Nanobody designs against a plasmid stabilization system protein

The target is a plasmid stabilization system protein from Bacteria candidate phyla, or possibly one domain of it.

Target sequence: MKIVESHKFRKSFNSLDISVKRKTQKQFNLFLQNVFHPSLNTEKLEPKNKNIWSFRIDKNFRVIFTFTDKEKIYILDIGPHNIYKKIK

Starting nanobody, numbered sequentially along the chain: QVQLQESGGGLVQTGGSLRLSCKASGRPLSDYTMAWSRQAPGKQREFVASIGSTAINTYYSGSVKGRFTVSRDNAKETVYLQMNDLKPEDSAVYYCAAIDASTITLDLSNYDYWGRGTQVTVSS

Predicted starting complex, target first:
């Protein structure tokens, strides 16, 4: 499995509080093991045809991503639970 | 392009410890996700550990977790692999590898830059 972080994700991640950064690192380790690990609550976002997914960091923060092929993942951004409303 | 040079290998008894170093030159270490791999004679190269600078910090294969620690010192342009509680099955040539800092992968075929390796031999 290959994960590529977008520039936008890296910028957003670097601006987070240290506690959120640590939780994000923990959740990414689970994500590397299994994209559908139960603790991540991974879900495909509406509209389904855009192939945009999210996984949970905590009650407030989500990571959004897309599959570029079966074993390649592109990380789009991290932010509050409403971040996907801002995707064009 | 970055050049990588491993050192610190040698002969050690079962239960012993070694620290491997990987010195980067030509490009800053901070531009890269770094990994350690190993290859024993007649076996496929296997992932050992990685260290990044982003949301994924460190990751270890199941066979070394709890015994090995990867670390980096960007000021010295060096990545380390501290190997404790060594076992005969840890005997291999150890290689460090690099890929762009934005990429995280456990698939060694994705790594672009490789060192020449250092031999670790664990006697029973």
């Amino acid at each position: 499995m290959k994960i590529v972080e977008s520039h936008k994700f890296r910028k957003s991640f670097n601006s987070l509080d240290i506690s959120v950064k640590r939780k994000t690192q923990k959740q990414f380790n689970l994500f590397l093991q299994n994209v559908f690990h139960p603790s991540l609550n991974t879900e495909k976002l509406e509209p389904k045809n855009k192939n945009i997914w999210s996984f949970r960091i905590d009650k407030n923060f989500r990571v959004i991503f897309t599959f570029t092929d079966k074993e390649k993942i592109y990380i789009l951004d991290i932010g509050p639970h409403n971040i996907y409303k801002k995707i064009k | 392009q970055v050049q990588l040079q491993e050192s610190g290998g040698g002969l050690v008894q079962t239960g012993g410890s070694l620290r491997l170093s990987c010195k980067a030159s030509g490009r800053p270490l901070s531009d890269y996700t770094m990994a350690w791999s190993r290859q024993a004679p007649g076996k496929q190269r296997e992932f050992v550990a990685s260290i990044g600078s982003t949301a994924i910090n460190t990751y270890y294969s199941g066979s070394v977790k709890g015994r090995f620690t990867v670390s980096r010192d960007n000021a010295k342009e060096t990545v380390y692999l501290q190997m404790n509680d060594l076992k005969p099955e840890d005997s291999a040539v150890y290689y460090c590898a690099a890929i762009d800092a934005s990429t995280i992968t456990l698939d060694l075929s994705n790594y672009d830059y490789w060192g020449r390796g250092t031999q670790v031999t664990v006697s029973s």

However plausible they look, the structures and binding effects described here are computed predictions, not measurements.

1. The design puts glycine in place of Ala101, a CDR3 residue whose backbone hydrogen-bonds to Arg10 on a target helix. Once glycine is introduced, the nanobody is predicted to become a tighter binder, and this design replaces the starting sequence as the incumbent. The hydrogen bond remains and the residue gains no new contact. Losing the methyl group may relieve crowding or let the loop bend more comfortably.

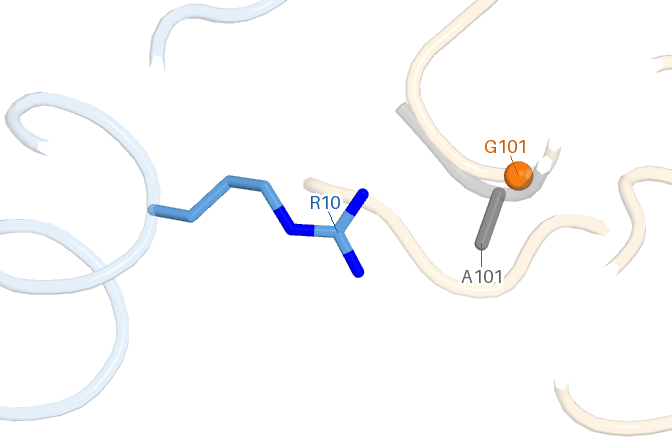
Glycine in place of Ala101 beside the target's Arg10, with the old side chain gray, the new one orange and target residues blue. Only one of the repeated predictions is pictured each time, with dashes for its possible hydrogen bonds; the discussion ignores those that don't recur across predictions.

2. Two mutations come together: asparagine in place of Thr33 and tryptophan in place of Ser102. Thr33, in CDR1, has no steady target contact, while Ser102, in CDR3, shares a backbone hydrogen bond with Glu5 on a target strand. The variant should bind more tightly than the incumbent, by prediction, and both mutations are carried forward. Trp102 keeps the bond and lays its rings against the target's Glu5, Ser6, His7 and Arg10, while Asn33 makes no lasting contact. The added packing is the likelier source of the gain, though the two mutations are not separated.

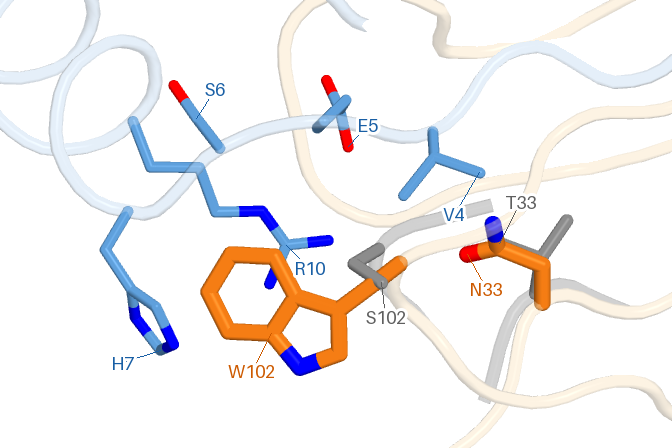
Tryptophan in place of Ser102 and asparagine in place of Thr33, with the target's Glu5, Ser6, His7 and Arg10.

3. This design has aspartate in place of Thr54, a CDR2 residue that grazes the target's Arg10, and glutamine in place of Gly101, whose backbone bonds to the same arginine. The pair is predicted to bind far less tightly than the incumbent and is dropped. Asp54 finds no steady partner, while Gln101 keeps the backbone bond and adds another hydrogen bond to Arg10. These contacts do not explain so large a loss.

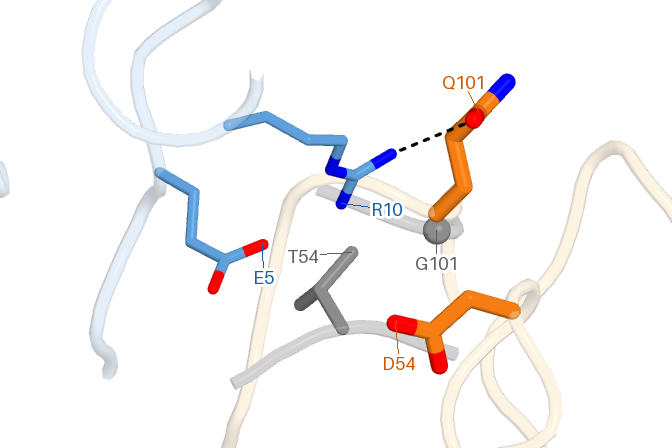
Aspartate in place of Thr54 and glutamine in place of Gly101, with the target's Glu5 and Arg10.

4. Serine goes in place of Gly101, which bonds to the target's Arg10, and glycine in place of Trp102, which covers the target from Glu5 to His7 as well as Arg10. Our model suggests that the pair hinders recognition of the target, so the incumbent stays. Both backbone hydrogen bonds survive, but the packing at position 102 disappears, and the binder's Asn110 loses contact with the target's Lys2. Removing the rings probably costs something, and the serine may contribute too.

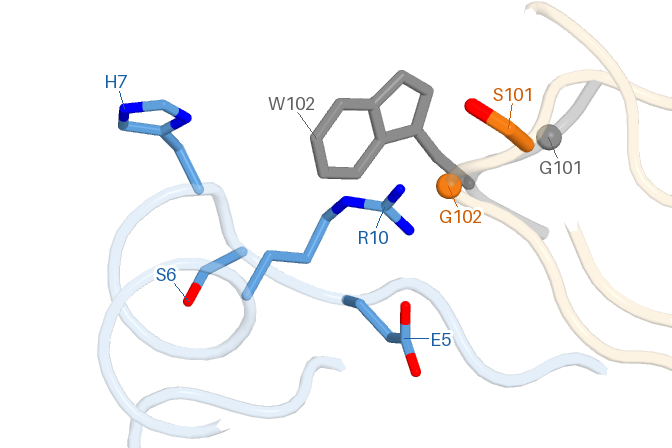
Serine in place of Gly101 and glycine in place of Trp102, with the target's Glu5, Ser6, His7 and Arg10.

5. The mutations are glycine in place of Ala55, which brushes the target's Gln25 from CDR2, and proline in place of Trp102, which both packs on the target and bonds to the backbone of its Glu5. Once they are introduced, the nanobody is predicted to become a much weaker binder, and neither is kept. No reliable bound structure emerges. Proline lacks a backbone NH and restricts the chain, so it could disturb the pairing with Glu5 as well as giving up tryptophan's broad surface.

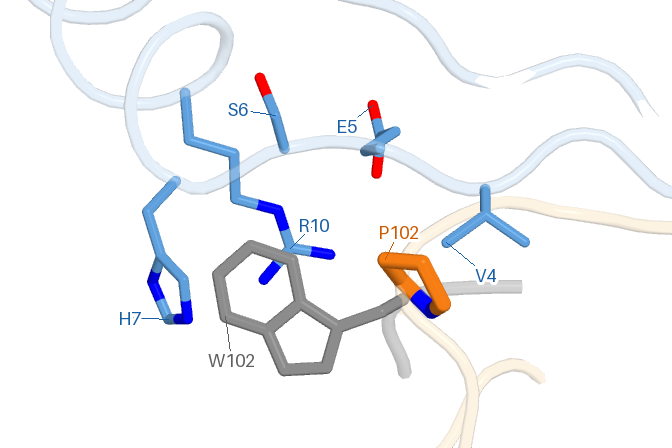
Proline in place of Trp102, laid onto the incumbent's pose, with the target's Val4 to His7 and Arg10.

6. This design has valine in place of Trp102, which lies against the target's Glu5, Ser6, His7 and Arg10, and lysine in place of Thr105, which hydrogen-bonds to the backbone of the target's Met1. The variant is expected to bind far less tightly than the incumbent and is set aside. Its position on the target is uncertain. Valine offers much less surface than tryptophan, and lysine is probably too long to reproduce threonine's bond, so either could be responsible.

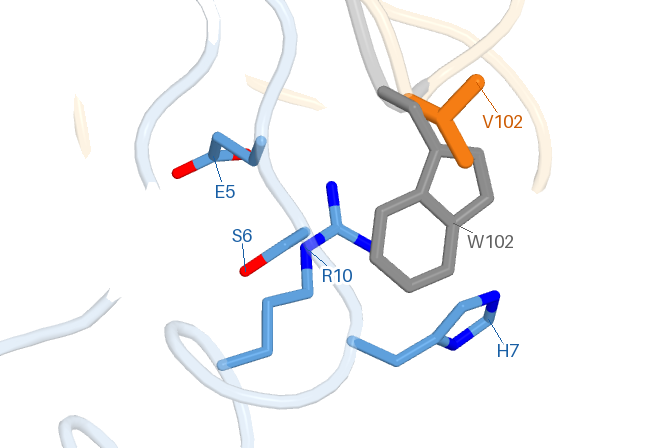
Valine in place of Trp102, laid onto the incumbent's pose, with the target's Glu5, Ser6, His7 and Arg10.

7. Tyrosine goes in place of Ala55, which lightly touches the target's Gln25, and aspartate in place of Asn110, a CDR3 residue resting on the target's Lys2. Taken together, they are predicted to give weaker binding than the incumbent, which stays. Tyr55 makes a backbone hydrogen bond to Gln25, and Asp110 adds a salt bridge to its packing on Lys2. Both look favorable, leaving the loss unexplained, although an exposed salt bridge often gains little because both charges must shed water.

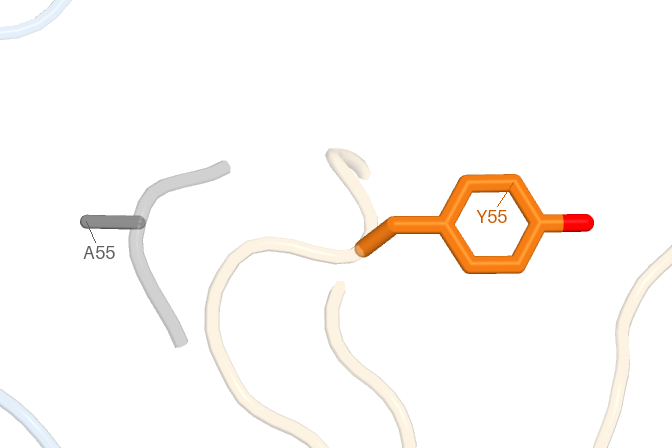
Tyrosine in place of Ala55, with the old binder laid onto the new pose and no target residue close enough to draw.

8. The design puts serine in place of Thr103 and proline in place of Ile104, both in CDR3. Thr103 leans on the target's Lys2, while Ile104 pairs backbone to backbone with the target's Ile3 and packs against its Glu5 and Leu32. Our model suggests that these mutations severely hinder recognition, and they are discarded. The complex cannot be modelled with confidence. Proline is the likelier cause, since it fits poorly into strand pairing, but serine also gives up a methyl group.

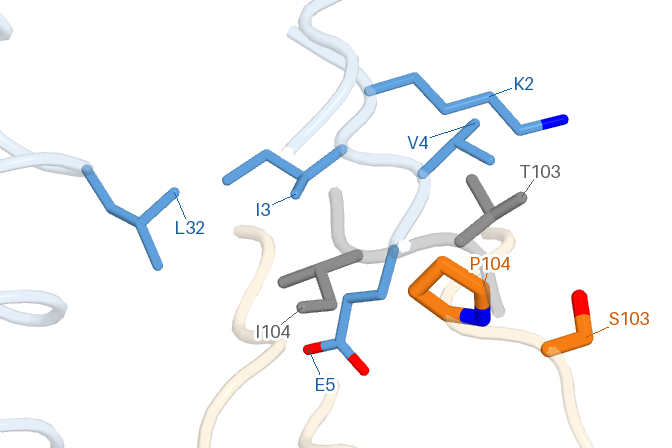
Serine in place of Thr103 and proline in place of Ile104, with the target's Lys2 to Glu5 and Leu32.

9. The only mutation is asparagine in place of Trp102, whose rings cover the target's Glu5, Ser6, His7 and Arg10. Once it is introduced, the nanobody is predicted to become a weaker binder, so tryptophan stays. Asn102 keeps the backbone bond to Glu5 and adds a hydrogen bond to Arg10, but the packing is gone. This patch, although polar, appears to reward a broad aromatic surface more than an extra hydrogen bond.

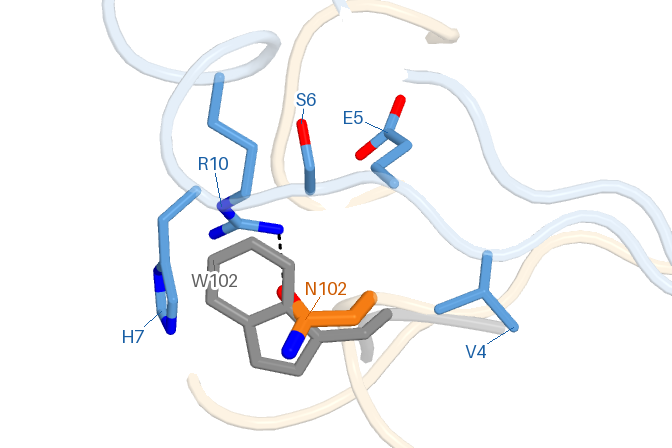
Asparagine in place of Trp102, with the target's Val4 to His7 and Arg10.

10. Aspartate goes in place of Ile104, which bonds to the backbone of the target's Ile3 and sits against its Glu5 and Leu32. The variant is expected to bind far less tightly than the incumbent and is not kept. It has no dependable bound pose. Aspartate would put a negative charge beside both a glutamate and a hydrophobic leucine, and it favors strand geometry less than isoleucine does.

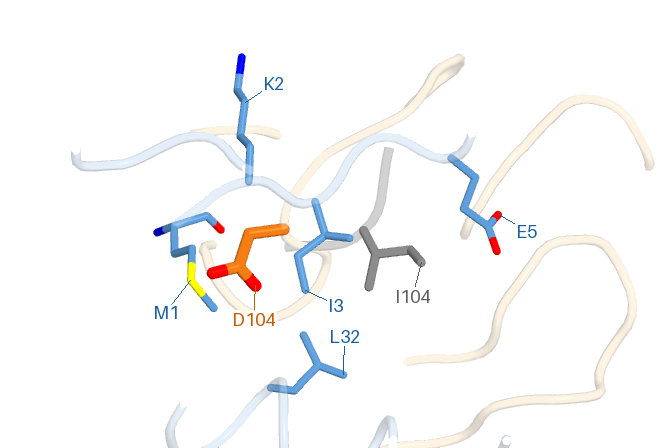
Aspartate in place of Ile104, laid onto the incumbent's pose, with the target's Met1, Lys2, Ile3, Glu5 and Leu32.

11. This design has phenylalanine in place of both Ile56 and Asn57, in CDR2. Ile56 packs against the target's Phe28, and Asn57 only skims its Gln25. Taken together, the mutations are predicted to give tighter binding, and the design becomes the incumbent. Phe56 contacts the target's Phe13, Ile18, Lys21, Arg22 and Gln25, while Phe57 contacts its Phe13, Thr24, Gln25 and Phe28. The rings probably help by burying hydrophobic groups on these helices, including the carbon stretches of long polar side chains. How the gain divides between them is unknown.

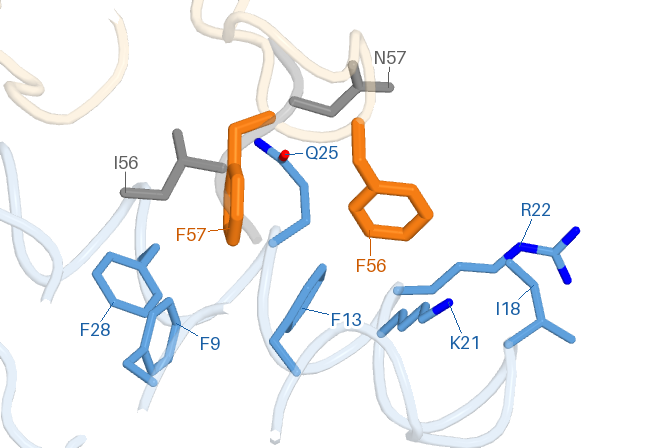
Phenylalanine in place of Ile56 and Asn57, with the old binder laid onto the new pose and target residues including Phe13, Ile18, Gln25 and Phe28.

12. Glycine goes in place of Ser53, a CDR2 residue in marginal contact with the target's Arg10, and alanine in place of Gly101, whose backbone bonds to that arginine. Our model suggests that the pair hinders recognition, and the incumbent stays. Gly53 has no steady contact, Ala101 keeps the bond, and the binder's Leu106 no longer packs on the target's Leu32. The result agrees with the preference for glycine over alanine in design 1, though position 53 may also matter.

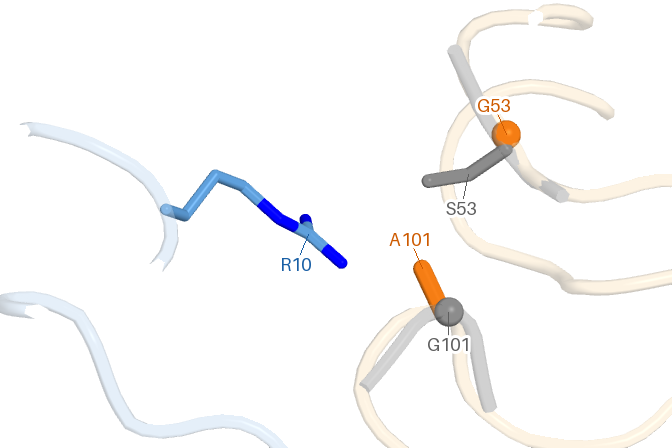
Glycine in place of Ser53 and alanine in place of Gly101, with the target's Arg10.

13. The mutations are tryptophan in place of Thr103, which rests on the target's Lys2, and lysine in place of Ile104, which pairs with the target's Ile3 and packs on its Glu5 and Leu32. Once they are introduced, the nanobody is predicted to become a much weaker binder, and both are dropped. No convincing complex is found. Two branched residues that suit a strand are lost at once, and a charge at position 104 probably sits poorly against Leu32, even with Glu5 nearby.

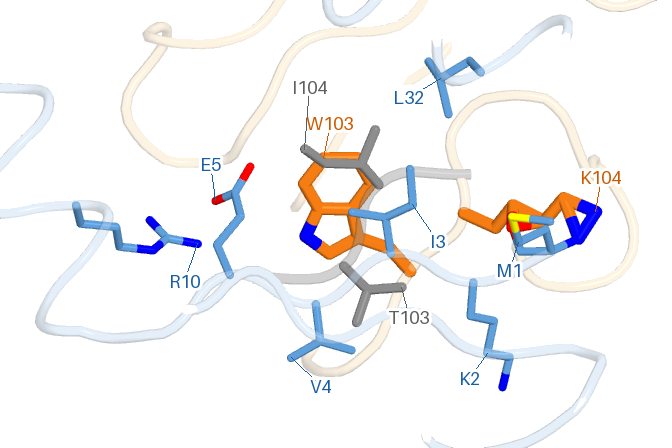
Tryptophan in place of Thr103 and lysine in place of Ile104, with the target's Met1 to Glu5, Arg10 and Leu32.

14. The design puts leucine in place of Asp107, a CDR3 residue that grazes the target's Met1, and phenylalanine in place of Asn110, which packs on the target's Lys2. The variant is expected to bind less tightly than the incumbent and is not carried forward. The new residues make the same contacts as the old, while the binder's Leu106 loses touch with the target's Leu32. The hydrophobic side chains seem to find nothing more to bury and may shift the loop.

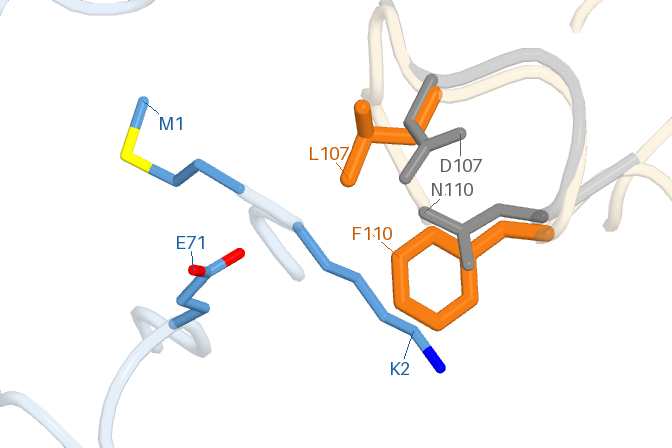
Leucine in place of Asp107 and phenylalanine in place of Asn110, with the target's Met1, Lys2 and Glu71.

15. The only mutation is serine in place of Gly101, whose backbone bonds to the target's Arg10. Taken alone, it is predicted to bind less tightly than the incumbent, so glycine stays. Ser101 keeps the bond and adds another to Arg10, but CDR2 loses two contacts: Phe56 with the target's Arg22, and the backbone hydrogen bond between Thr58 and the target's Gln25. Even a small side chain here may nudge the whole binder, costing more than it gains locally.

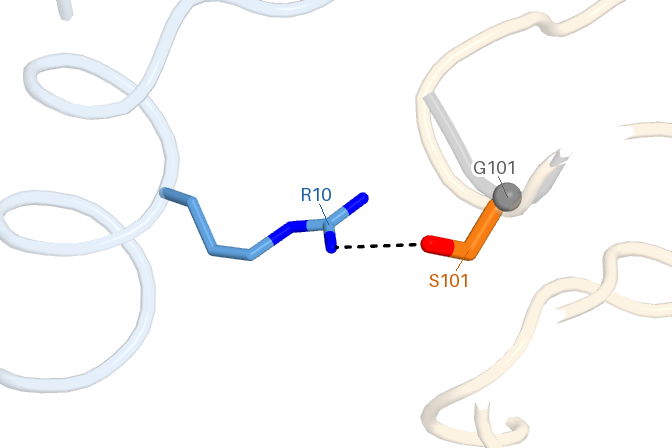
Serine in place of Gly101, with the target's Arg10.

16. Leucine goes in place of Thr105, the CDR3 residue that hydrogen-bonds to the backbone of the target's Met1. Our model suggests that this mutation severely hinders recognition, and threonine is retained. The binder can no longer be placed with confidence. Like the lysine in design 6, leucine lacks threonine's short reach and hydroxyl group, which probably secure this end of the strand pairing.

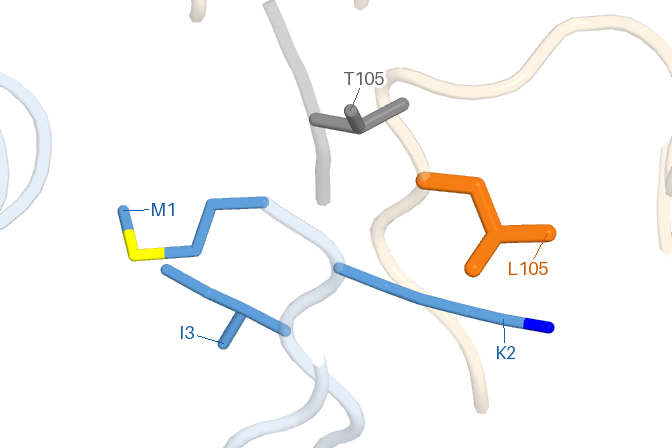
Leucine in place of Thr105, laid beside the target's Met1, Lys2 and Ile3.

17. This design has phenylalanine in place of Trp102, which covers the target's Glu5, Ser6, His7 and Arg10, and asparagine in place of Leu106, which packs on the target's Leu32. Once both are introduced, the nanobody is predicted to become a much weaker binder, and the incumbent stays. Phe102 keeps every contact except Ser6, Asn106 still touches Leu32, and the binder's Tyr59 gains the target's Phe28. These modest changes do not account for the size of the loss, though a smaller ring and an amide against leucine could each contribute.

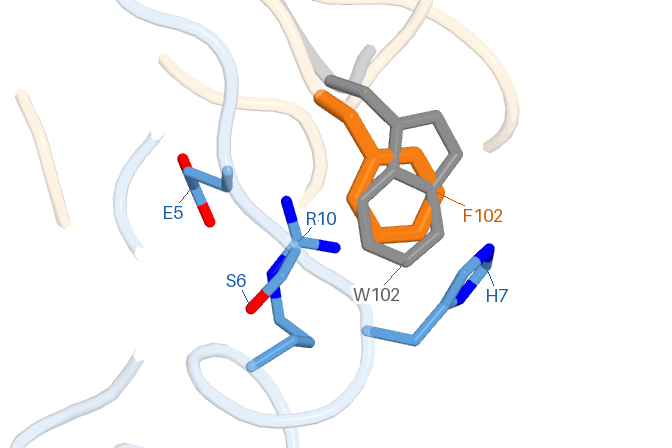
Phenylalanine in place of Trp102, with the target's Glu5, Ser6, His7 and Arg10.

The best overall is design 11, which differs from the start by Asn33, Phe56, Phe57, Gly101 and Trp102. It is predicted to bind far more tightly than the starting nanobody, with a confidently modelled interface.

Final sequence: QVQLQESGGGLVQTGGSLRLSCKASGRPLSDYNMAWSRQAPGKQREFVASIGSTAFFTYYSGSVKGRFTVSRDNAKETVYLQMNDLKPEDSAVYYCAAIDGWTITLDLSNYDYWGRGTQVTVSS

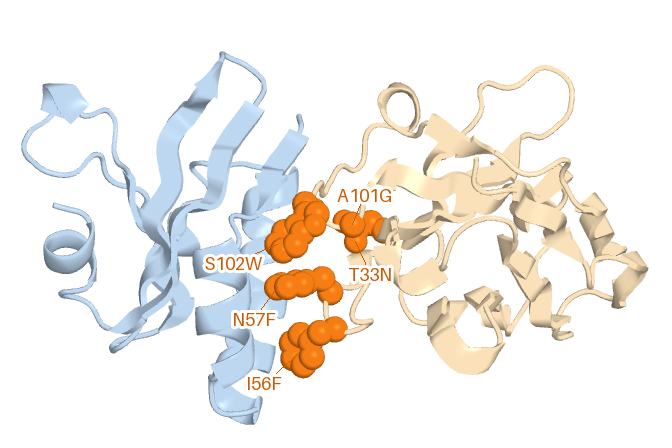
The whole final complex, with the target pale blue, the binder pale orange and side chains that differ from the start as orange spheres.

The predictions favor a binder that pairs CDR3 with the target's N-terminal strand and packs CDR2 against its helices. In CDR3, they favor glycine at position 101 beside the target's Arg10, and tryptophan at 102 across the target's Glu5, Ser6, His7 and Arg10. Position 104 suits a branched hydrophobic residue, isoleucine here, that pairs with the target's Ile3 and reaches its Leu32. Position 105 suits threonine, bonded to the backbone of the target's Met1. The binder's Thr103 and Asn110 rest on the target's Lys2, and its Leu106 on Leu32, though none of these is tested alone.

In CDR2, the predictions favor phenylalanines at 56 and 57 as a pair, covering the helical surface around the target's Phe13, Ile18, Gln25 and Phe28. The binder's Thr58 and Tyr59 extend that contact through the target's Gln25 and Asn29.

The predictions argue against a side chain at binder position 101, a smaller residue at 102, a charge at 104, a longer side chain at 105, and proline where the backbones pair. Added hydrogen bonds to the target's Arg10 and a salt bridge to its Lys2 appear only in designs predicted to bind more weakly, so keeping the backbone pairing and broad aromatic packing looks more valuable than adding polar contacts.